# Designing an antibody against a bacterial KTSC domain

The target is a bacterial KTSC domain-containing protein, possibly just one domain of it.

Target sequence: MERYKNTGGNSGISFFETGTDYILVKFSDTARPYKYSYQKAGCCHVEKMKALARKGSGLNTYINQYVKDLYD

The binder is an antibody Fv, numbered sequentially along each chain.

Starting design: VH: QVQLVQSGAEVKKPGASVKVSCKASGYTFTGYEINWVRQAPGQGLEWMGWIDPDSGKTNYAQKVQGRVTMTADTSTSTAYMDLRSLRSDDTAVYYCARNSYDSETKSWLRLDVWGQGTTVTVSS VL: DIVMTQTPLSLSVTPGQPASISCKSSQSLLESDGKSYLYWYLQKPGQPPQLLIYEASNRASGVPDRFSGSGSGTDFTLKISRVEAEDVGIYYCMQGDQYPLTFGQGTKVEIK

Predicted structure:
């Protein structure tokens, strides 16, 4: 997994990993990672999350607003 | 070779504090959390919490919340555990242990490398 | 907190014979990703614990293939196909599904 840069300094996300049709997100306060897939969350959400993850800001907010329960 | 090397044994009185160090080598120190686990004499393992050396975030077990501070010094690749207001039931071997990630299996390994342990004895 | 219960607490084995250790969790460790967040460790005499099995069934690097993990959900088993003298020590299961991370009581394995 890759470090989430967290340029805002207060995000609850520590790591991420991208695949062809998914993103894995490791939240700081949970013991296990969460998978967001095309199948469950849809390709548009997953690709937006990948872009935010690479940017290093806005990912946790996006998850809470649009995909909160759409993990595998 | 990945290695965690801990500071030496400590003898303390009740009410004192102890600070145990854990120096990492052979990997990128900011890459993974450092966990602290203790083992009272003749007993099992008890997780105390972790620190993420990249962010400085911590997560403490409720039993030690308020008495423990975990820190990391990235310039020396060293994690620290400071336990205050010591009691006799804090007598234990204290271990640091890291996580890591296996990209082939896409799995978090938990506590895959351990320090040698630091004996802390609390007696009047 | 998730309670981890190991059986037996003590095991005496003739060299070359199989051994089996059970670990039960008070809550399911199986998540929707299909993984069970269960870990096995061996603590040899005078040593720190060492990781044997991660996520129920995967052997850690350098762990001999006589060790195997199985199970899902709440019921897990560590098997040693042929116990060797170097396998003596205390075996612990641990759940990595929720904080706080919690261990079983340990199973002491001895050679008889």
């Amino acid at each position: 997994m890759e470090r989430y840069k967290n340029t805002g300094g207060n995000s609850g996300i520590s790591f991420f990993e991208t695949g062809t049709d998914y993103i894995l997100v490791k939240f700081s306060d949970t013991a296990r990672p969460y998978k967001y897939s095309y199948q469950k969350a849809g390709c548009c959400h997953v690709e937006k999350m990948k872009a935010l993850a690479r940017k290093g800001s806005g990912l946790n907010t996006y998850i809470n607003q649009y995909v909160k329960d759409l993990y595998d | 070779q990945v290695q965690l090397v801990q500071s030496g044994a400590e003898v303390k009185k009740p009410g004192a504090s102890v600070k145990v160090s854990c120096k990492a080598s052979g990997y990128t120190f900011t890459g993974y959390e450092i966990n602290w686990v203790r083992q009272a004499p003749g007993q099992g393992l008890e997780w105390m919490g972790w620190i993420d050396p990249d962010s400085g975030k911590t997560n403490y077990a409720q039993k030690v919340q308020g008495r423990v501070t975990m820190t990391a010094d990235t310039s020396t690749s060293t994690a620290y555990m400071d336990l205050r207001s010591l009691r006799s039931d804090d007598t234990a071997v204290y271990y640091c242990a890291r996580n890591s990630y296996d990209s082939e299996t896409k799995s978090w390994l938990r506590l895959d490398v351990w320090g040698q342990g630091t004996t802390v004895t609390v007696s009047s | 907190d998730i309670v981890m219960t190991q059986t037996p607490l003590s095991l005496s084995v003739t060299p070359g014979q199989p051994a089996s250790i059970s670990c039960k969790s008070s809550q399911s460790l199986l998540e929707s990703d299909g993984k069970s967040y269960l870990y096995w460790y061996l603590q040899k005499p005078g040593q720190p614990p060492q990781l044997l099995i991660y996520e129920a069934s995967n052997r850690a690097s350098g762990v001999p293939d006589r060790f195997s993990g199985s199970g899902s959900g709440t019921d897990f088993t560590l098997k040693i196909s042929r116990v060797e003298a170097e396998d003596v020590g205390i075996y612990y299961c641990m759940q990595g599904d929720q904080y706080p991370l919690t261990f079983g009581q340990g199973t002491k394995v001895e050679i008889k």

The site spans strands and loops. The heavy chain faces target Met1, Arg3, Phe15, Glu17 and Ser28, while the light chain covers target Asp29 through Pro33, plus Asp72. Nothing is measured in a laboratory: structures and outcomes alike are computed. Each mutant is built on and compared with the current lead, the best design so far.

## Mutant 1

The mutations are heavy-chain Trp50→Glu (CDR-H2) and light-chain Tyr37→Val (CDR-L1), and the predicted verdict is neutral for binding. Both rings lose their partners: target Ser28 for Trp50, and target Arg32 and Pro33 for Tyr37. A new hydrogen bond from heavy-chain Asn59 to the target Ser28 backbone may compensate. The starting design remains the lead.

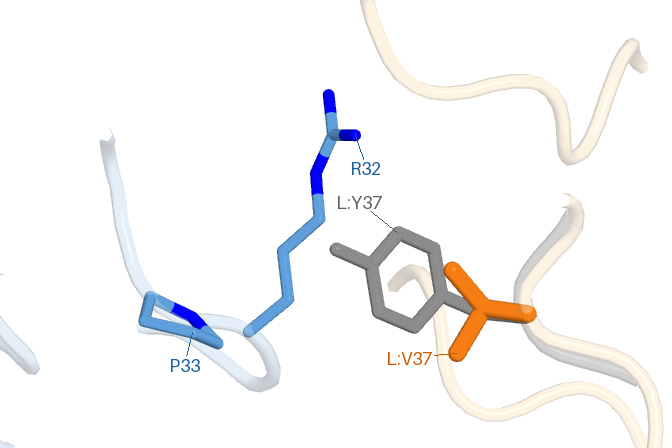
Light-chain Tyr37→Val beside target Arg32 and Pro33, with the old side chain gray, the new one orange and target residues blue. Dashes in these pictures mark polar contacts in a single prediction; the text counts only contacts that most of the models share.

## Mutant 2

With heavy-chain Leu109→Gly (CDR-H3) and light-chain Tyr99→Asn (CDR-L3), the antibody is a stronger predicted binder. Position 109 makes no lasting contact either way. The small amide of Asn99 trades packing along target Asp29, Thr30 and Ala31 for a hydrogen bond to the Asp29 backbone. Heavy-chain Glu33 also gains a salt bridge to target Lys26. Both mutations carry forward, their contributions unseparated.

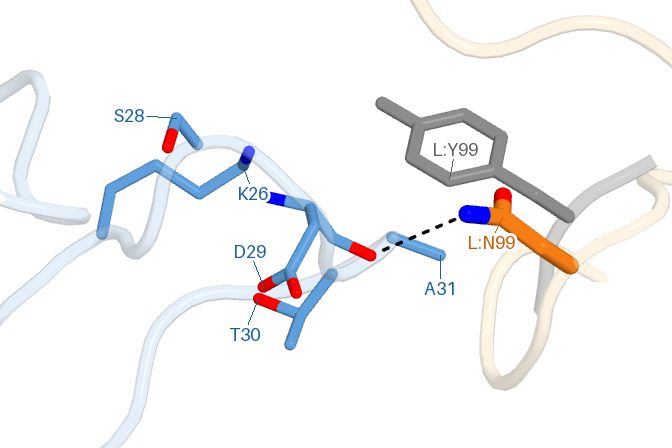
Light-chain Tyr99→Asn beside target Asp29, Thr30 and Ala31.

## Mutant 3

The mutant combining heavy-chain Gly31→Pro, Tyr32→Glu (both CDR-H1), Asp54→Asn (CDR-H2) and Tyr101→Ser (CDR-H3) probably binds far worse, by prediction. Uncharged Asn54 forfeits the salt bridge to target Arg3. Short Ser101 loses the ring's packing against target Met1, Glu17 and Leu24, and its hydrogen bond to Glu17. These losses plausibly outweigh the changes at 31 and 32, which only graze the target.

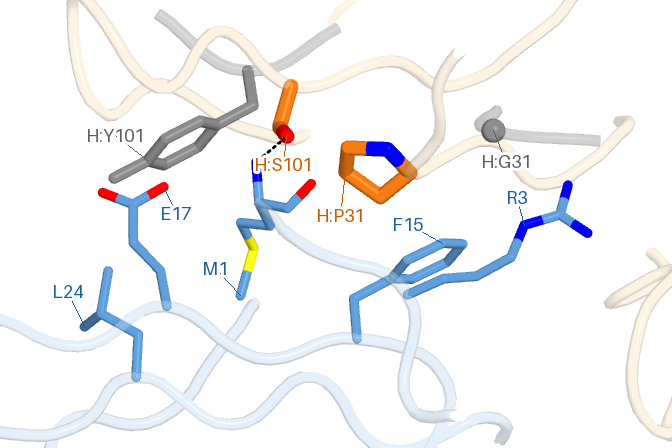
Heavy-chain Tyr101→Ser and Gly31→Pro near target Met1, Arg3, Phe15, Glu17 and Leu24.

## Mutant 4

Incorporating heavy-chain Asp54→Tyr and light-chain Gln98→Glu (CDR-L3) is predicted to boost affinity. Tyr54 gives up the salt bridge but lies against target Arg3 and Lys5, hydrogen-bonding to the Lys5 backbone. An aromatic ring can cover the long stems of basic residues, which may explain the gain. Position 98 only brushes target Ala31 either way. Both mutations join the lead.

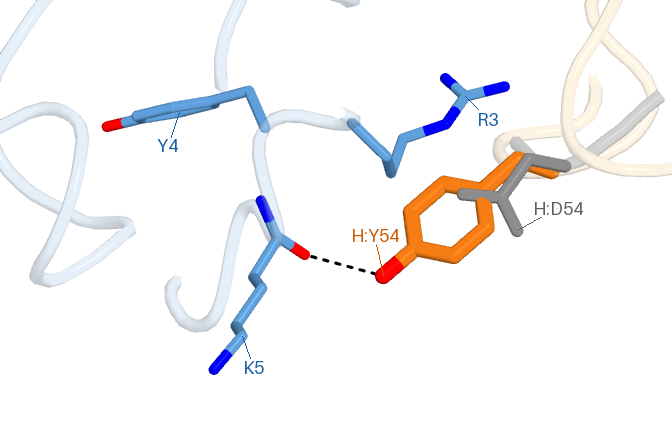
Heavy-chain Asp54→Tyr beside target Arg3, Tyr4 and Lys5.

## Mutant 5

The model suggests that heavy-chain Asn59→Gly (CDR-H2) and Lys106→Leu (CDR-H3), with light-chain Ser32→Ala (CDR-L1) and Gly96→Asp (CDR-L3), leave affinity far lower. The first three remove polar groups that held the target's Ser28 backbone, Glu17 side chain and Asp72 backbone, respectively. Asp96 adds bulk and charge near target Ala31. No reliable binding arrangement emerges, so the new contacts are unknown.

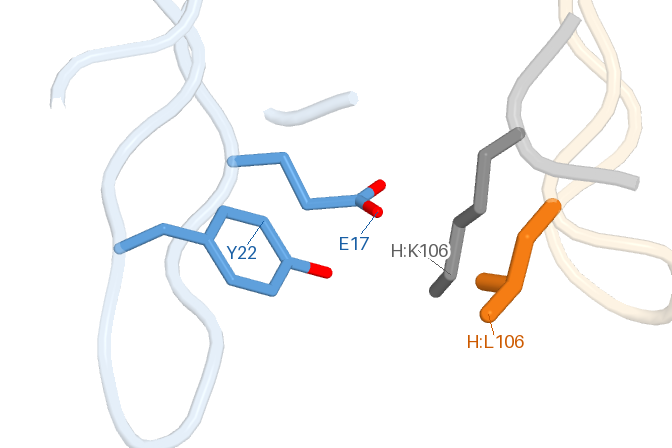
Heavy-chain Lys106→Leu, overlaid on the current lead's pose, near target Glu17 and Tyr22.

## Mutant 6

For heavy-chain Arg110→Leu (CDR-H3) with light-chain Asn99→Tyr, the predicted verdict is strongly destabilizing for binding. Tyr99 recovers its packing along target Asp29 to Ala31, at the cost of the backbone hydrogen bond. Arg110 has no persistent target contact in the current lead, and leucine merely skims target Ala31. These contacts do not explain so large a drop.

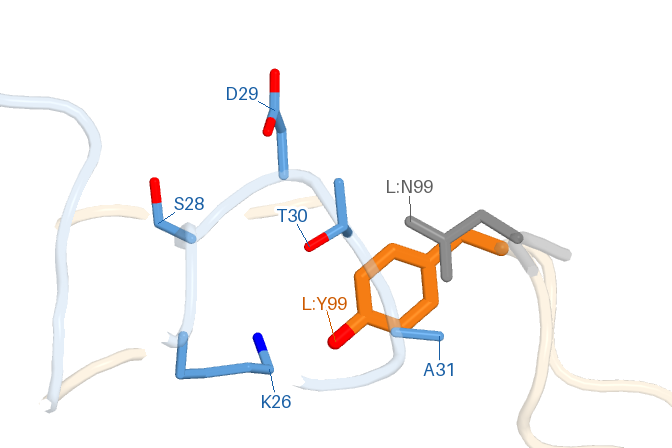
Light-chain Asn99→Tyr beside target Asp29, Thr30 and Ala31.

## Mutant 7

Carrying light-chain Gly96→Val and Leu101→Ile, both in CDR-L3, the antibody is a much weaker predicted binder. Both positions stay at the fringe of target Ala31, so contacts offer little explanation. The β-branched replacements may distort the loop, especially where glycine allowed backbone freedom.

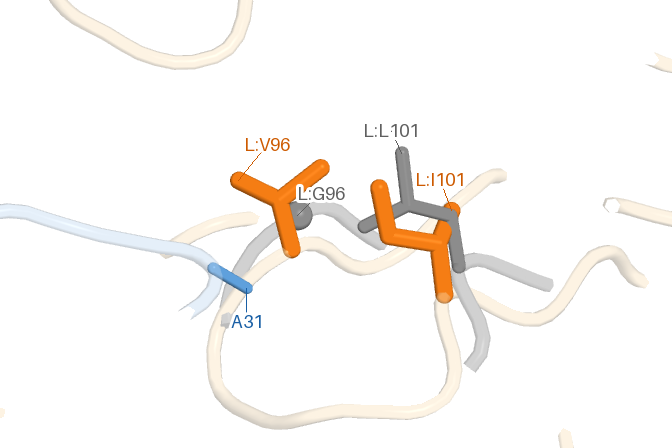
Light-chain Gly96→Val and Leu101→Ile near target Ala31.

## Mutant 8

The mutant with heavy-chain Thr30→Ile (CDR-H1), Tyr54→Asp and Asn59→Glu, plus light-chain Asp33→Ser (CDR-L1), is expected to bind far worse. Ile30 keeps its backbone hydrogen bond to target Arg3, and position 33 stays marginal. Asp54 regains the Arg3 salt bridge but abandons target Lys5. Glu59 loses the hydrogen bond to target Ser28 and puts negative charge beside target Asp29, a likely repulsion.

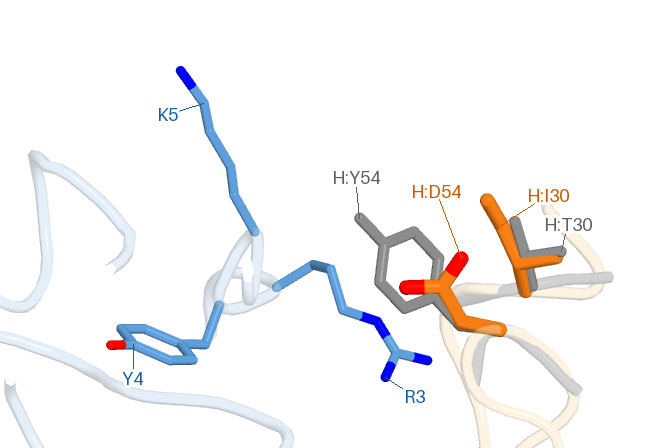
Heavy-chain Tyr54→Asp and Thr30→Ile near target Arg3, Tyr4 and Lys5.

## Mutant 9

Incorporating heavy-chain Ser107→Ala (CDR-H3) and light-chain Asn99→Tyr is predicted to leave affinity about the same. Position 107 stays clear of the target, while Tyr99 again swaps a hydrogen bond for packing. The exchange appears roughly even here, which points to Arg110→Leu as the likelier problem in mutant 6. The lead is unchanged.

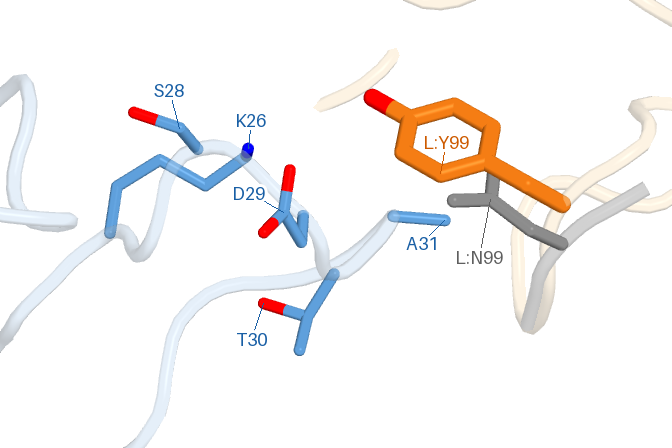
Light-chain Asn99→Tyr near target Ser28 through Ala31.

## Mutant 10

The model suggests that heavy-chain Glu33→Tyr (CDR-H1), Ser55→Asp (CDR-H2) and Leu111→Met (CDR-H3), with light-chain Asn99→Tyr, leave affinity higher than before. Tyr33 replaces the salt bridge to target Lys26 with packing against target Ser14 and Phe15 and a hydrogen bond to Ser14. Asp55 grazes target Asn6, Met111 makes no lasting contact, and Tyr99 packs as before. The Tyr33 ring offers a plausible, though unisolated, explanation. All four carry forward.

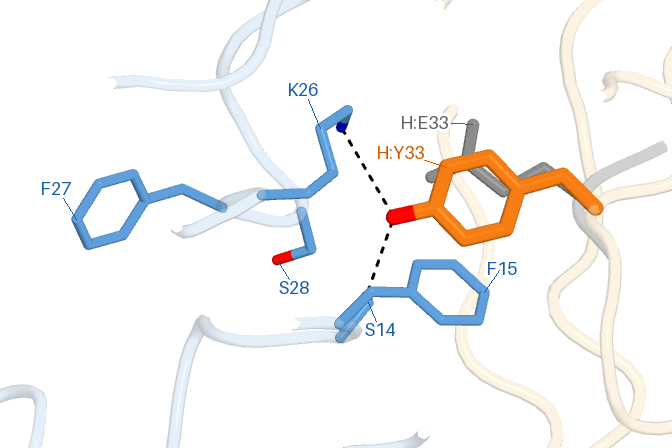
Heavy-chain Glu33→Tyr beside target Ser14, Phe15 and Lys26.

## Mutant 11

Heavy-chain Tyr33→Arg with light-chain Glu31→Asp (CDR-L1) is predicted to be strongly destabilizing. Arg33 still hydrogen-bonds to target Ser14, but loses the ring's packing and brings positive charge near target Lys26, probably an unfavorable pairing. The shorter Asp31 keeps its salt bridge to target Arg32, although light-chain Asp33 loses its own.

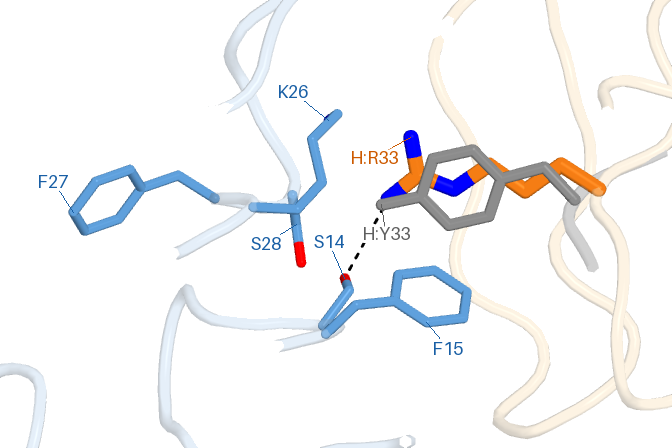
Heavy-chain Tyr33→Arg beside target Ser14, Phe15 and Lys26.

## Mutant 12

With heavy-chain Tyr54→Trp and Tyr101→Arg, the antibody is a far weaker predicted binder. Trp54 reproduces tyrosine's contacts with target Arg3 and Lys5, so suspicion falls on position 101. Despite its complementary charge, arginine leaves target Glu17, instead hydrogen-bonding to the target Met1 backbone and resting against target Phe15.

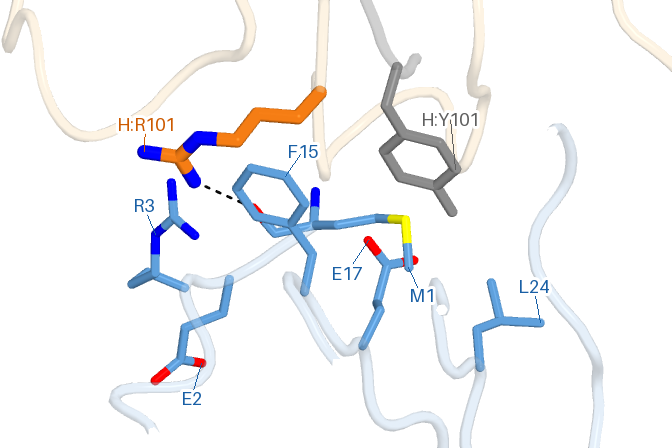
Heavy-chain Tyr101→Arg near target Met1, Phe15 and Glu17.

## Mutant 13

The heavy-chain Ser103→His (CDR-H3), light-chain Tyr37→Gln mutant probably binds worse, according to the model. His103 reaches target Glu17 with a new hydrogen bond, and Gln37 still lies against target Arg32. However, heavy-chain Trp108 loses its hydrogen bond to the target Ala31 backbone, which may offset that gain.

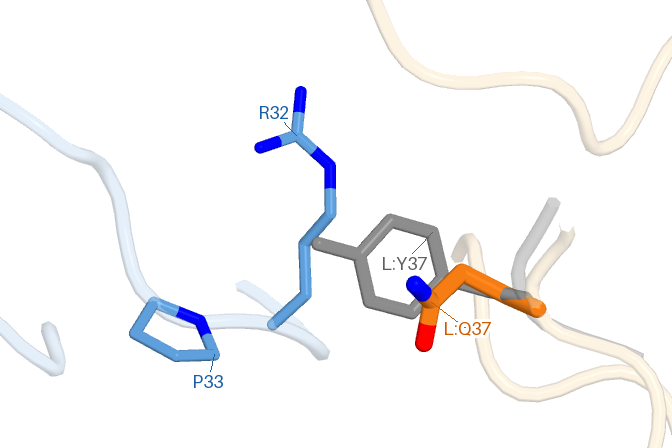
Light-chain Tyr37→Gln beside target Arg32 and Pro33.

## Mutant 14

Incorporating heavy-chain Asp52→Trp (CDR-H2) and Trp108→Ile (CDR-H3) is expected to reduce affinity sharply. Asp52 supplied a salt bridge to target Arg3. Trp108 nestled among target Met1, Phe15, Lys26 and Pro33 while hydrogen-bonding to the Ala31 backbone, and isoleucine has neither its breadth nor its ring NH. The complex cannot be modelled dependably, and either loss could be responsible.

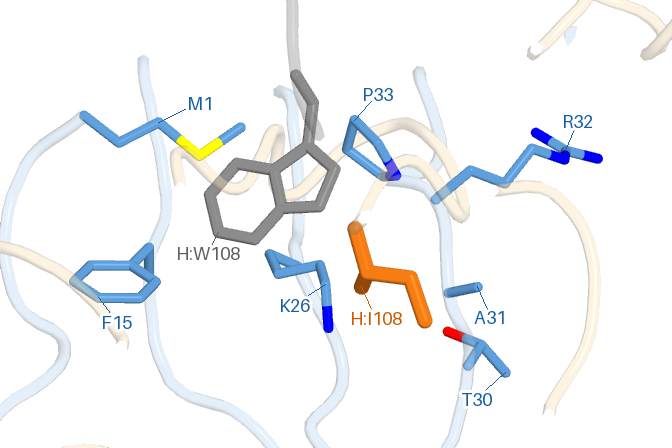
Heavy-chain Trp108→Ile, overlaid on the current lead's pose, among target Met1, Phe15, Lys26, Ala31 and Pro33.

## Mutant 15

The model suggests that heavy-chain Asp55→Glu and light-chain Tyr37→Phe leave affinity lower than before. The longer Glu55 hydrogen-bonds to target Asn6, and Phe37 retains packing against target Arg32. Elsewhere, heavy-chain Lys106 loses its hydrogen bond to target Tyr22. The mutated residues' own contacts do not explain the decline.

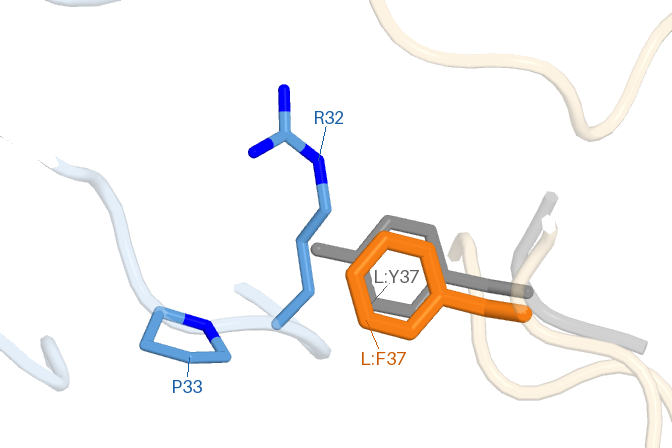
Light-chain Tyr37→Phe beside target Arg32 and Pro33.

## Mutant 16

For heavy-chain Thr30→Ser and Tyr54→Gln, the predicted verdict is destabilizing. Ser30 preserves the backbone hydrogen bond to target Arg3. Gln54 touches and hydrogen-bonds to Arg3 but releases target Lys5, again suggesting that a ring spanning both residues suits this position.

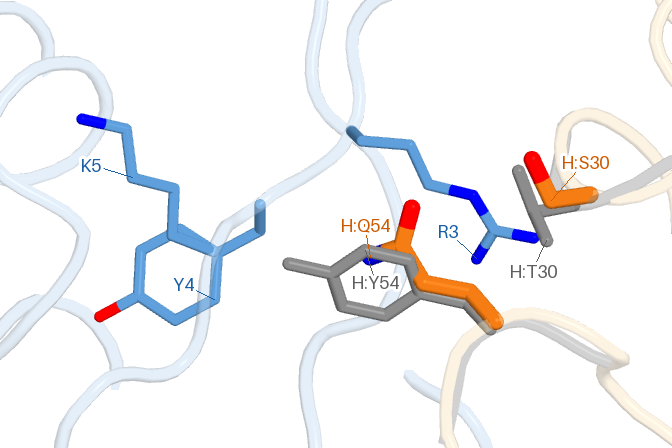
Heavy-chain Tyr54→Gln and Thr30→Ser near target Arg3, Tyr4 and Lys5.

## Mutant 17

With heavy-chain Gly31→Leu and light-chain Asp33→Gly, the antibody is a weaker predicted binder. Leu31 adds bulk yet still only skirts target Arg3 and Phe15. Gly33 removes a salt bridge to target Arg32, and light-chain Glu31 loses its bridge too. Light-chain Asp97 steps in, apparently without fully compensating.

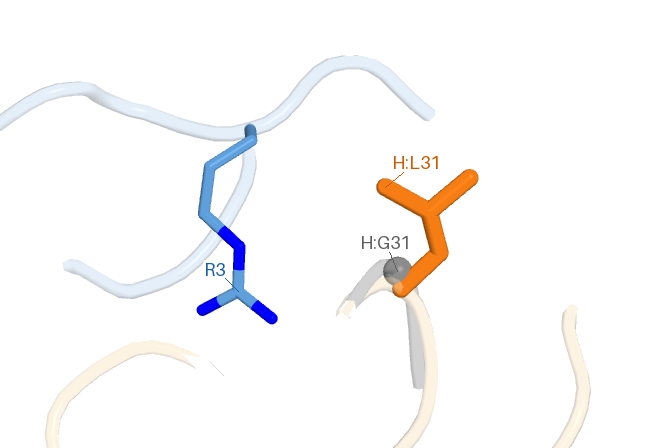
Heavy-chain Gly31→Leu near target Arg3.

## Mutant 18

The heavy-chain Tyr101→Phe, light-chain Tyr99→His mutant is likely to bind worse, by prediction. Phe101 keeps the ring packing and adds target Leu24, but lacks the hydroxyl that bonded to target Glu17. The smaller His99 covers target Thr30 and Ala31 but misses Asp29. Either loss could matter.

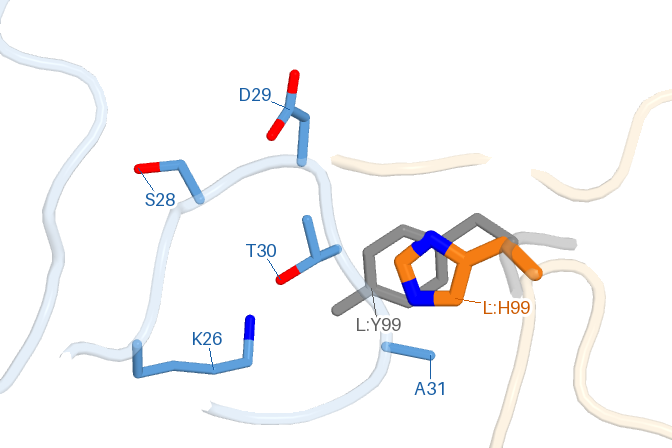
Light-chain Tyr99→His beside target Asp29, Thr30 and Ala31.

## What the predictions favor

The best design is mutant 10, predicted to bind far better than the start, with a confidently modelled interface. It carries heavy-chain Glu33→Tyr, Asp54→Tyr, Ser55→Asp, Leu109→Gly and Leu111→Met, plus light-chain Gln98→Glu; light-chain position 99 is back to tyrosine.

Final design: VH: QVQLVQSGAEVKKPGASVKVSCKASGYTFTGYYINWVRQAPGQGLEWMGWIDPYDGKTNYAQKVQGRVTMTADTSTSTAYMDLRSLRSDDTAVYYCARNSYDSETKSWGRMDVWGQGTTVTVSS VL: DIVMTQTPLSLSVTPGQPASISCKSSQSLLESDGKSYLYWYLQKPGQPPQLLIYEASNRASGVPDRFSGSGSGTDFTLKISRVEAEDVGIYYCMQGDEYPLTFGQGTKVEIK

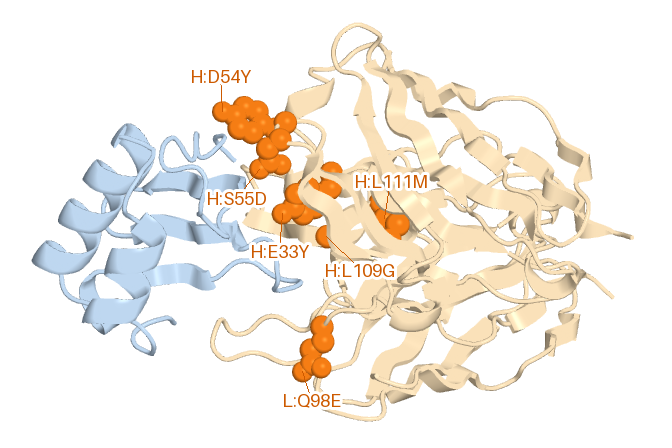
The final complex, with the target pale blue, the binder pale orange and side chains that differ from the start as orange spheres.

Mutations always come in groups here, so each preference is an inference. On the heavy chain, the predictions favor rings that can also hydrogen-bond: Tyr33 at target Ser14 and Phe15, Tyr54 across target Arg3 and Lys5, Tyr101 at target Glu17, and Trp108 among target Met1, Phe15 and Pro33. Heavy-chain Lys106 adds a hydrogen bond to target Tyr22.

They also favor acids facing the target's arginines: heavy-chain Asp52 at Arg3, and light-chain Glu31 and Asp33 at Arg32, with light-chain Tyr37 alongside. Light-chain position 99 accepts tyrosine or asparagine.

The predictions argue against positive charge near target Lys26, negative charge near target Asp29, and shrinking the key heavy-chain rings. They also discourage replacing light-chain Gly96 or heavy-chain Arg110, even though neither makes much direct contact.